# Editing a minibinder against an HD domain-containing protein

The surface this binder covers, on an HD domain-containing protein from Paenibacillus, is built almost entirely from helices. The target's N-terminal helix offers a strip of hydrophobic side chains that gives way to polar ones, and neighbouring helices add aromatic rings and a lysine.

Target sequence: MQMQLVLMHNEMNHLLERDSETYDHSVRVASMAKVMAYGLKLDSKQTFQLVNGCYLHDIGKLRIPLEILNKPSGLAPHEWDLMRLHPTVGADMLKEYDFIDQEIIDVVEFHHERWNGDGYCAGLKGQDIPVFARICSIIDAFDSMISSRTYHRGLSVNEAVDQLVLNAGTQFDKQYVHIFIQQLNLNE

The binder is a 65-residue miniprotein that meets this surface with its second helix, its third helix and the loop between them.

Starting sequence: MSKLLDKEFLTPSEFKEWHDENIDKFDSKIQTFLINFRDILSILLGPDESINPEEFVKQFKEVTQ

Computed backbone of the complex, before any changes:
Amino acid sequence: MQMQLVLMHNEMNHLLERDSETYDHSVRVASMAKVMAYGLKLDSKQTFQLVNGCYLHDIGKLRIPLEILNKPSGLAPHEWDLMRLHPTVGADMLKEYDFIDQEIIDVVEFHHERWNGDGYCAGLKGQDIPVFARICSIIDAFDSMISSRTYHRGLSVNEAVDQLVLNAGTQFDKQYVHIFIQQLNLNE
Amino acid sequence: MSKLLDKEFLTPSEFKEWHDENIDKFDSKIQTFLINFRDILSILLGPDESINPEEFVKQFKEVTQ
Repeated sequence: MQMQLVLMHNEMNHLLERDSETYDHSVRVASMAKVMAYGLKLDSKQTFQLVNGCYLHDIGKLRIPLEILNKPSGLAPHEWDLMRLHPTVGADMLKEYDFIDQEIIDVVEFHHERWNGDGYCAGLKGQDIPVFARICSIIDAFDSMISSRTYHRGLSVNEAVDQLVLNAGTQFDKQYVHIFIQQLNLNE
Repeated sequence: MSKLLDKEFLTPSEFKEWHDENIDKFDSKIQTFLINFRDILSILLGPDESINPEEFVKQFKEVTQ
């Protein structure tokens, strides 16, 4: 556990130095994942895996050229091709260490898979997507929708919830959308 | 010395206290690593889970040379 924390935090410190907005997003996603873990009554090991998988989900962005990563708008098609590699690249970075839980690596690798199979990088569908990656996908999308960015105002919580519900059963596993929304209501 | 001197393993709450008492001993690179870790540790671990802060710093030095 402790060596795993050292390795994970060292990599995330590099992300903070390179892209503070992505780091801050990752911290918020991890914090919401902890609330979700308590709502699901996960044991301590599962809680650690979900929360730390969510903390690390964007680590592969360390390998994205800075001019693409920080571009204010309008990625070209080839720039999107590079950006879409971050789940696989992040998982490969973590696989270099023997100490990192496979469940954490799975969150990083599969957090952009879609319930209907239209996601990336593997195109996994439904229950073939690891559970913690399905949960991370929901939280990641929620935080991304509510966060303000240059030239883009974030959605309200209610607007973001409406989008999660609209895309339940297509982009997201509807079971975990429902549970996530329950956790949001309990923490108001 | 603090009441934490003889404890080998610290919870997130105890680590914050240890950090606040000990941070001035370290150079700026290690200070930055420890302050950022102090801020995230209570998210990453449960309240009863623990780390060894001396071993943590040693391991960080090994990873970064």

All structures and binding effects described here come from computation, and none has been measured. Each mutant is made from the working design, meaning the best sequence so far, and is compared with it.

Mutant 1. F37Y/I40R/N52S/Q59L spans the interface. In the binder's second helix, F37 meets target H9 and I40 rests against target V27 and Y55. Binder N52, in the loop, and Q59, in the third helix, hydrogen-bond to target Q2. This variant is predicted to bind the target far worse and is dropped. It has no reliable placement, so its contacts are unknown. One possibility is that arginine brings a charge into a hydrophobic spot.

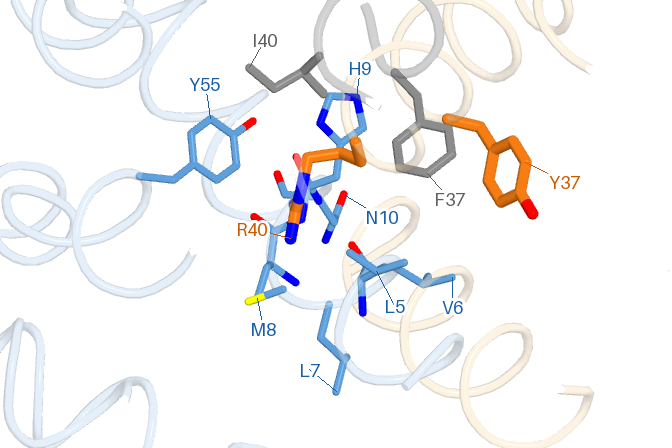
F37Y and I40R overlaid on the earlier design's pose, with old side chains in gray, new ones in orange and target residues, including L5, H9 and Y55, in blue. Here and below, any dashes link polar atoms that lie close in one sampled model; the description keeps to bonds found in a majority of the models.

Mutant 2. L44E/F60W changes second-helix L44, which nestles against target L5, N52 and Y55, and third-helix F60, which grazes target V6 and N10. Per the model, the pair probably lowers affinity sharply, so the working design stands. No dependable pose emerges. Burying a carboxylate in place of leucine is a plausible cost, though the bulky tryptophan may contribute.

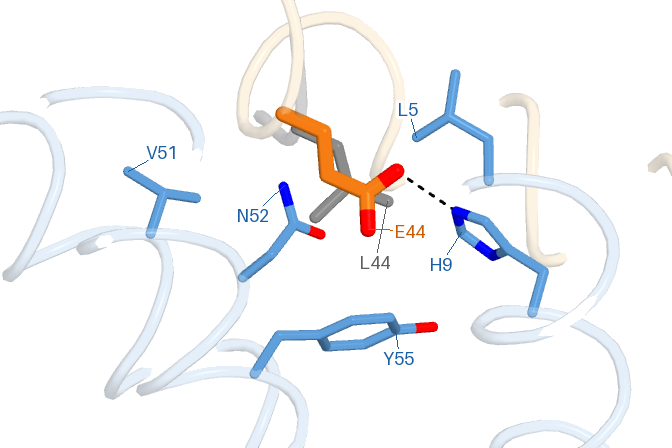
L44E beside target L5, H9, V51, N52 and Y55.

Mutant 3. G46P/F56I alters a loop glycine that brushes target K34 and a third-helix phenylalanine lying against target Q2, L5 and V6. Predicted binding goes up, and this becomes the working design. P46 now sits against target S44, T47 and F48, while I56 keeps Q2 and V6 but gives up L5. Binder L45 also loses target L5 and F48. Proline may help by adding nonpolar surface and stiffening the loop, but the two edits share the credit.

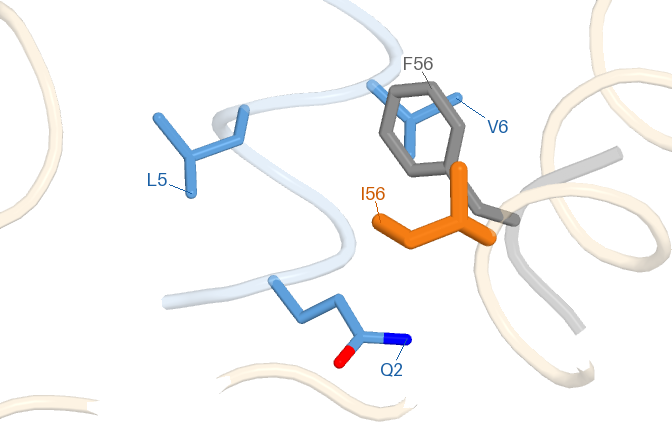
F56I with target Q2, L5 and V6.

Mutant 4. I43L/I51H replaces two isoleucines. Second-helix I43 touches target A30 and hydrogen-bonds through its backbone to target K34, and loop residue I51 leans on target Q2. The variant probably binds far worse, by the model's estimate, and is discarded. With no trustworthy pose, the cause is open: leucine's different branching may fit poorly, or histidine may be too polar for its spot.

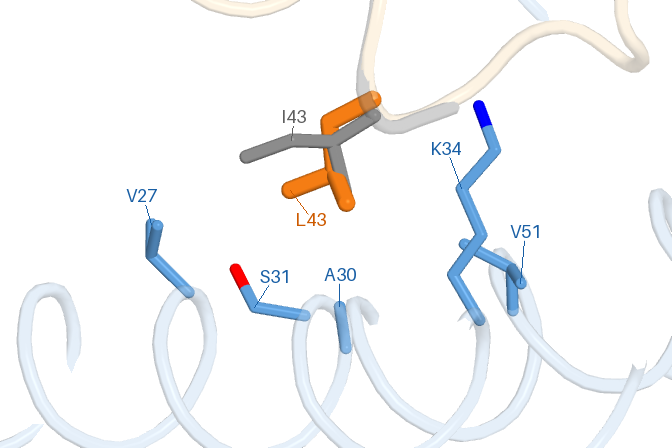
I43L among target V27, A30, S31, K34 and V51.

Mutant 5. N36R/S42G edits the second helix, where N36 only skims target H9 and N13, and the backbone of S42 bonds to target K34. Per the model, this probably boosts affinity, and both edits carry forward. R36 stretches along target N13 and L16 to form a salt bridge with E17. G42 keeps the backbone bond, and binder E49 gains a hydrogen bond to target S44. Arginine's reach and charge are a likely explanation, although the glycine is not tested separately.

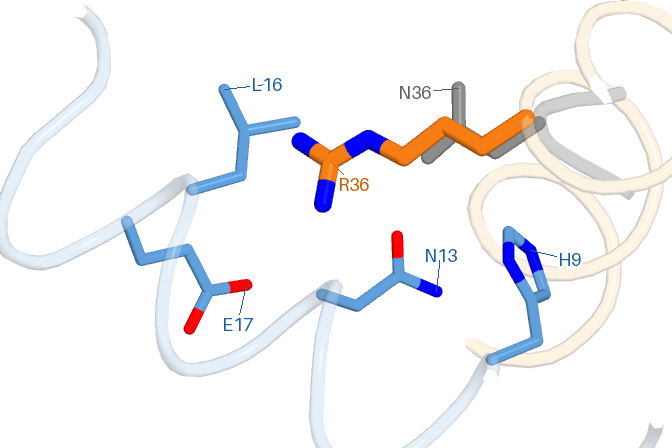
N36R alongside target H9, N13, L16 and E17.

Mutant 6. P47H/E49D/I51Y/I56Y reworks the loop and third helix. P47 lightly touches target K34, E49 meets target M1 and S44, and both isoleucines contact target Q2. Computed binding falls far below that of the working design, which stays. The mutant cannot be placed with confidence. Two tyrosines may crowd the start of the target's first helix, but any of the four edits could be responsible.

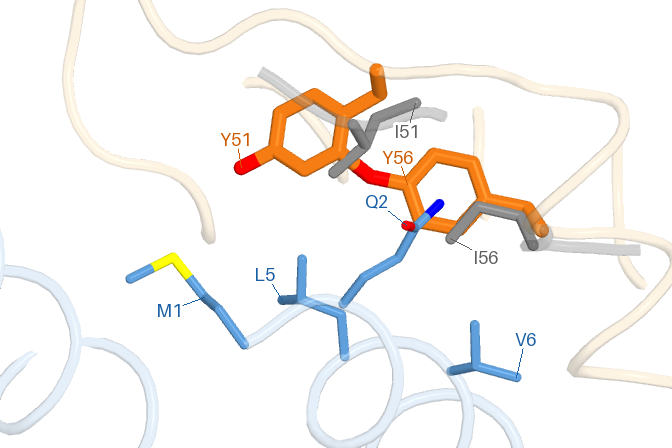
I56Y and I51Y near target M1, Q2, L5 and V6.

Mutant 7. L44Y/L45M/I51V/F60L swaps four hydrophobic residues. L44 lies against target L5, N52 and Y55, the L45 backbone bonds to target K34, I51 meets target Q2, and F60 grazes target V6 and N10. The variant is expected to bind far worse and is set aside. Y44 shifts to target M8, H9 and Y55, the backbone bonds from positions 44 and 45 vanish, and binder R36 loses its salt bridge. This suggests that accommodating tyrosine displaces the second helix.

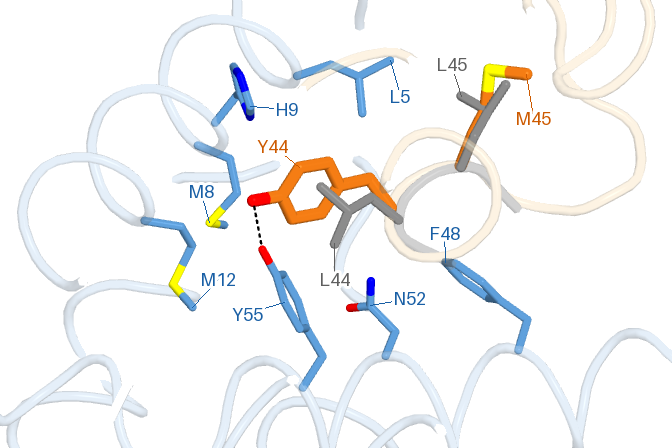
L44Y and L45M, with the old binder overlaid on the new pose, near target L5, M8, H9, N52 and Y55.

Mutant 8. L5K/Q59N/F60Y/V63I mostly concerns the third helix. Q59 hydrogen-bonds to target Q2 and touches M3 and V6, while binder F60 and V63 make only glancing contact and binder L5 has no steady partner. With these edits, predicted binding is up, and all four join the working design. I63 settles against target V6 and L7, and N59 keeps target M3 and V6 without the hydrogen bond. Y60 stays marginal and K5 unengaged. The larger isoleucine may cover the hydrophobic strip better, though its share is not isolated.

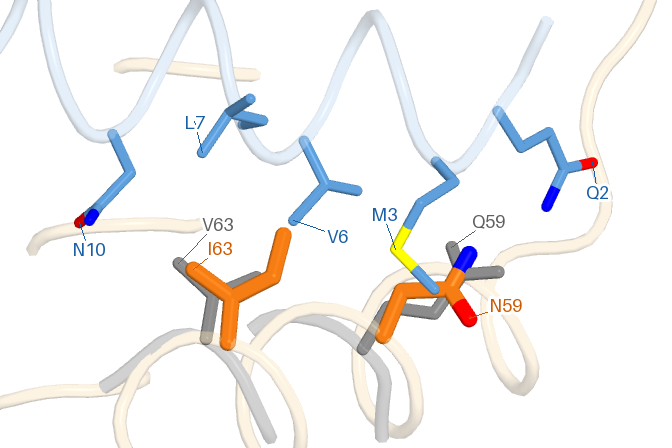
V63I and Q59N with target Q2, M3, V6, L7 and N10.

Mutant 9. I56F/N59Q restores two starting residues in the third helix, where I56 touches target Q2 and V6, and N59 touches target M3 and V6. The variant probably binds worse, the model says, and is not kept. F56 regains target L5, and Q59 regains its hydrogen bond to target Q2. These added contacts do not explain the decline.

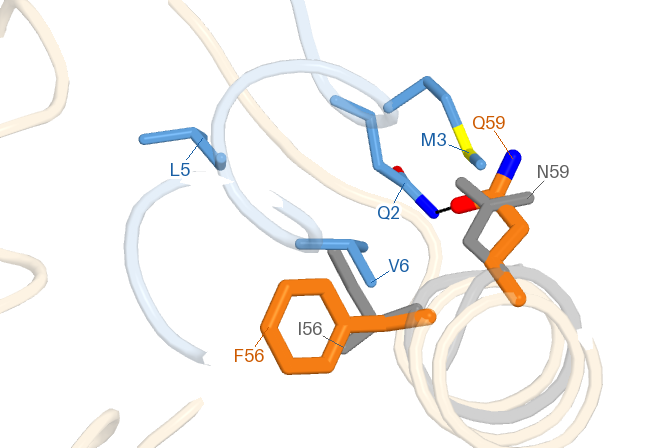
N59Q and I56F beside target Q2, M3, L5 and V6.

Mutant 10. E49Y/N59Q pairs the same reversion at 59 with a change to loop residue E49, which touches target M1 and hydrogen-bonds to target S44. Per the model, this probably lowers affinity, and neither edit is adopted. Y49 spreads over target M1, S44 and F48 and bonds to the backbone of K45, while Q59 again reaches target Q2. Losing the S44 bond may matter, but glutamine at 59, shared with the previous mutant, is also a suspect.

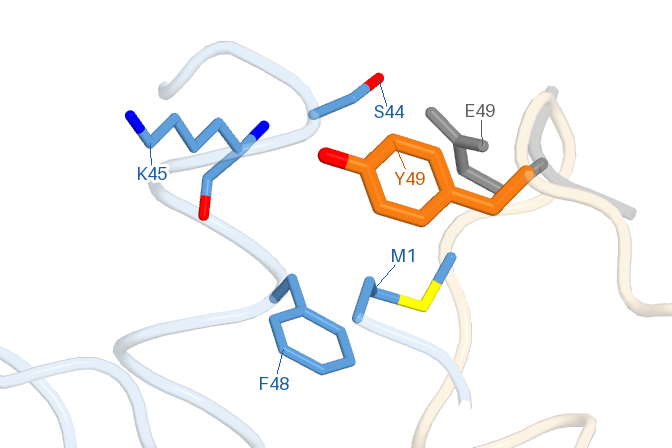
E49Y with target M1, S44, K45 and F48.

Mutant 11. I40V/I56F trims the isoleucine lying against target V27 and Y55 and enlarges the one beside target Q2 and V6. Modelled binding is down against the working design, which is retained. V40 keeps target V27 but loses Y55, F56 adds target L5, and binder L45 loses its backbone bond to target K34. Either a looser fit at 40 or extra bulk at 56 could account for this.

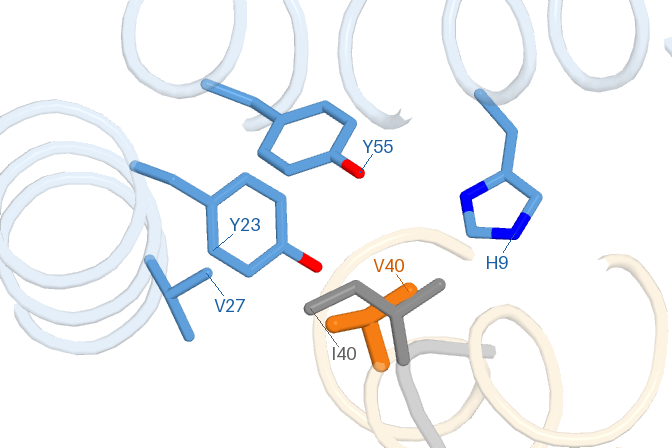
I40V near target H9, Y23, V27 and Y55.

Mutant 12. E8I/I40V repeats the trim beside target V27 and Y55, now with an edit to binder E8, a loop residue with no lasting target contact. This variant is predicted to bind about equally, so the working design is unchanged. V40 only brushes its neighbours, while binder I43 picks up target S31. Valine thus seems tolerable, which points to I56F as the likelier liability in the previous mutant.

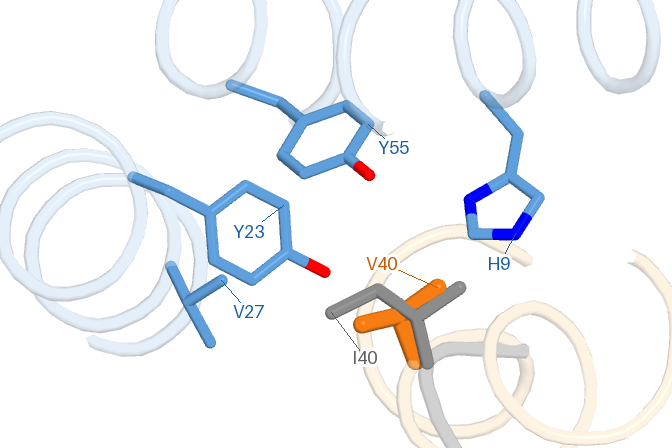
I40V with target H9, Y23, V27 and Y55 around it.

Mutant 13. L44F/N59A puts a ring where leucine meets target L5, N52 and Y55, and shortens the asparagine beside target M3 and V6. Per the model, affinity probably drops steeply, and the mutant is discarded. F44 leaves target L5 for A30 and V51, binder I40 loses target V27, and binder P46 loses target T47. Since A59 keeps its partners, the ring is the likelier cause, perhaps too bulky to fit without disturbing its neighbours.

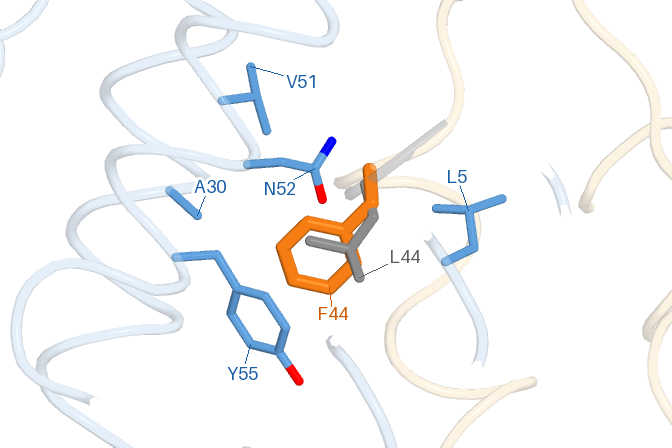
L44F among target L5, A30, V51, N52 and Y55.

Mutant 14. I43Q/L45V changes two residues, around the end of the second helix, whose backbones bond to target K34. I43 also touches target A30. Predicted binding goes down, and the edits are left behind. Both bonds disappear and Q43 makes only faint contact. V45 gains target L5 and F48, but binder P46 loses target T47 and F48. A polar side chain at 43 or a branched one at 45 may unsettle the turn into the loop.

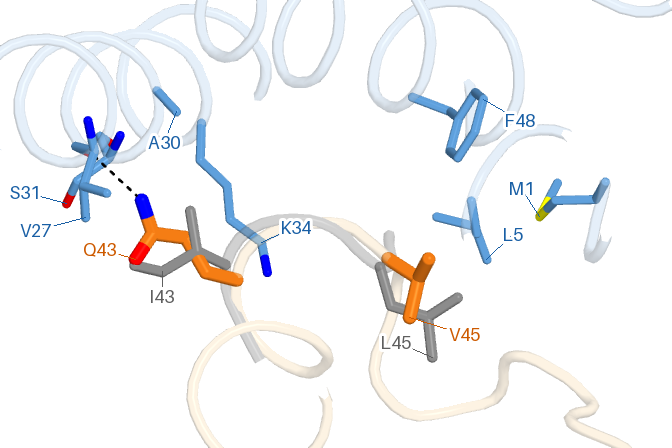
I43Q and L45V near target L5, V27, A30, K34 and F48.

Mutant 15. F33L/R36Y edits the second helix, where F33 covers target V6, H9 and N10, and R36 runs past target N13 and L16 to pair with E17. The variant is computed to bind far worse and is dropped. L33 hardly reaches the target and loses the backbone bond to H9. Y36 lies against target H9, N13 and L16 but cannot form a salt bridge. Both losses plausibly contribute.

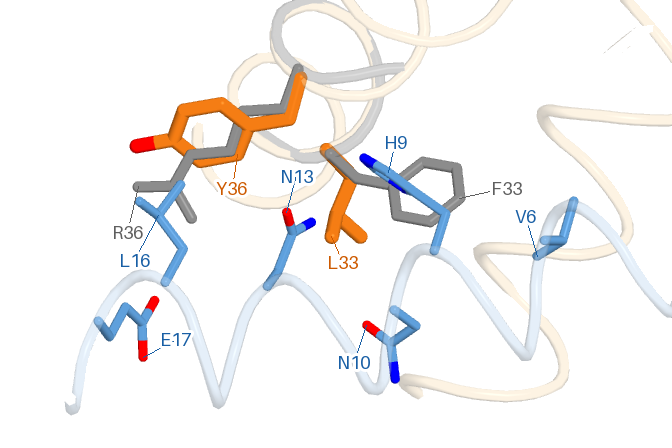
R36Y and F33L with target V6, H9, N10, N13, L16 and E17.

Mutant 16. R36N/F37M/E49D/E55Q alters the arginine paired with target E17, the ring against target L5 and H9, the glutamate bonded to target S44, and a third-helix glutamate grazing target Q2. Per the model, the set probably lowers affinity, so none is kept. N36 hydrogen-bonds to target N13 but misses L16 and E17, and D49 loses target S44. M37 and Q55 preserve their contacts, so shorter reach at 36 and 49 is the likeliest reason.

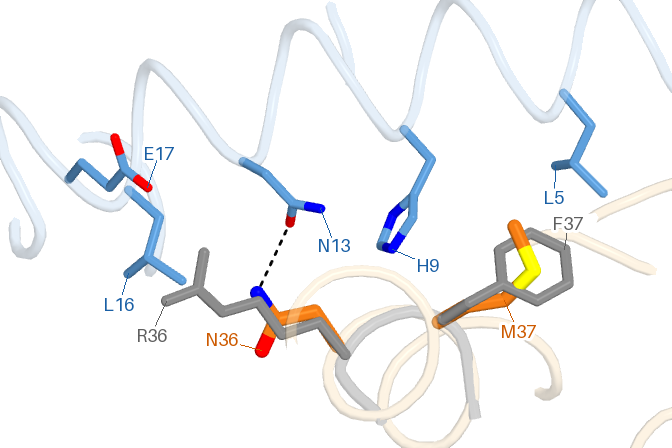
R36N and F37M beside target L5, H9, N13, L16 and E17.

Mutant 17. R36M/E55S replaces the salt-bridging arginine with a long, neutral side chain and shortens the glutamate at the fringe of target Q2. Expected binding is down, and the working design stands. M36 touches target H9, N13 and L16, with no link to E17. Because position 55 is peripheral before and after, the result suggests that arginine's charged tip offers something that nonpolar contact alone does not.

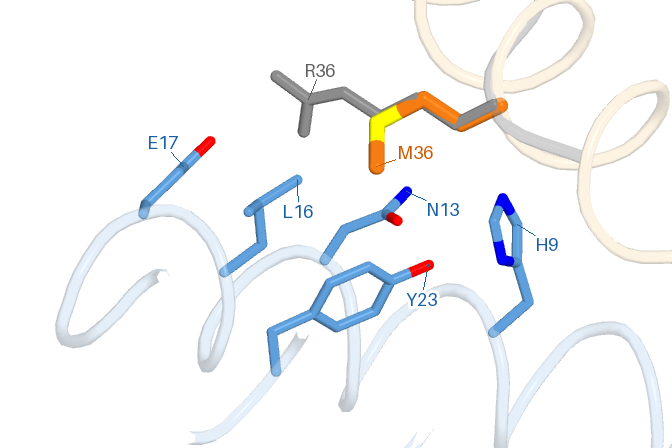
R36M with target H9, N13, L16, E17 and Y23.

Mutant 18. R36H/I40V/N59R/I63L edits both contacting helices. R36 pairs with target E17, I40 meets target V27 and Y55, and N59 and I63 together cover target M3, V6 and L7. The variant probably binds about equally, by prediction, and does not replace the working design. H36 keeps target N13 and L16 without the salt bridge, and V40 loses target Y55. R59 holds the same partners, and L63 adds target N10. Third-helix gains may offset the losses, or histidine may be an adequate substitute.

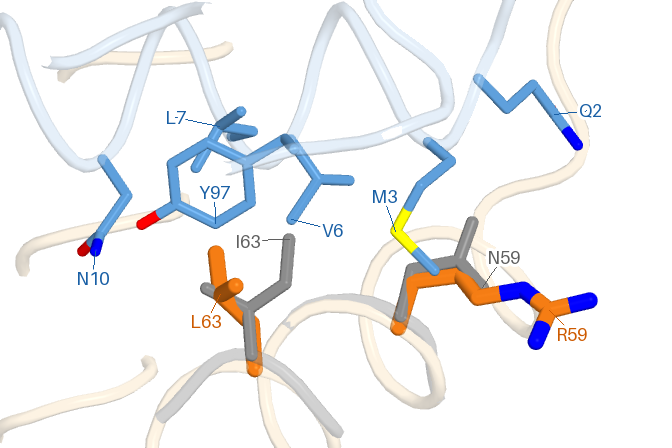
I63L and N59R near target Q2, M3, V6, L7, N10 and Y97.

The best design overall is mutant 8, which carries L5K/N36R/S42G/G46P/F56I/Q59N/F60Y/V63I relative to the start. It is predicted to bind far better than the starting design, with a confidently modelled interface.

Final sequence: MSKLKDKEFLTPSEFKEWHDENIDKFDSKIQTFLIRFRDILGILLPPDESINPEEIVKNYKEITQ

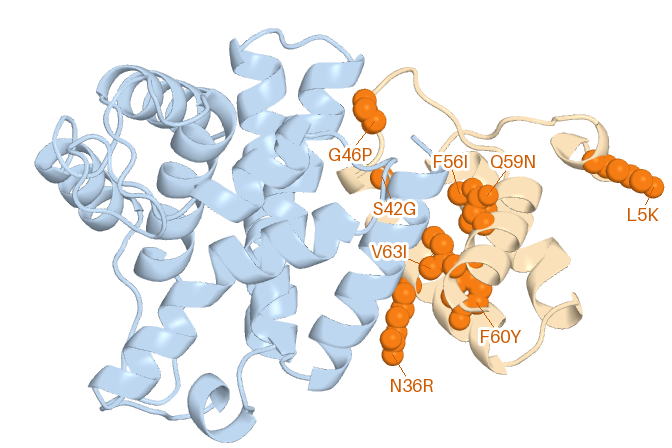
The whole final complex, with the target in pale blue, the binder in pale orange and side chains that differ from the start as orange spheres.

What does this target want from a binder? The predictions favor a second helix with a closely fitted hydrophobic face: F33 and F37 around target H9, isoleucine or valine at 40 near target V27, I43 against target A30, and leucine at 44 among target L5, N52 and Y55. Binder backbone groups at 42, 43 and 45 engage target K34. At binder position 36, the favored residue is arginine, which reaches target E17, though histidine holds level in one combination.

In the loop, the predictions favor proline at 46 against target S44, T47 and F48, a glutamate at 49 long enough to reach target S44, and isoleucine at 51 beside target Q2. In the third helix, they favor the medium-sized I56, N59 and I63 along the strip around target V6.

They disfavor mutants with a charge or an aromatic ring at 44, arginine at 40, leucine or glutamine at 43, leucine at 33, or rings at 51 and 56. Each of those edits comes with others, so the individual warnings are inferences. Extra contacts alone do not reliably raise predicted affinity, and a new side chain is best judged by what its neighbours lose as well as by what it gains.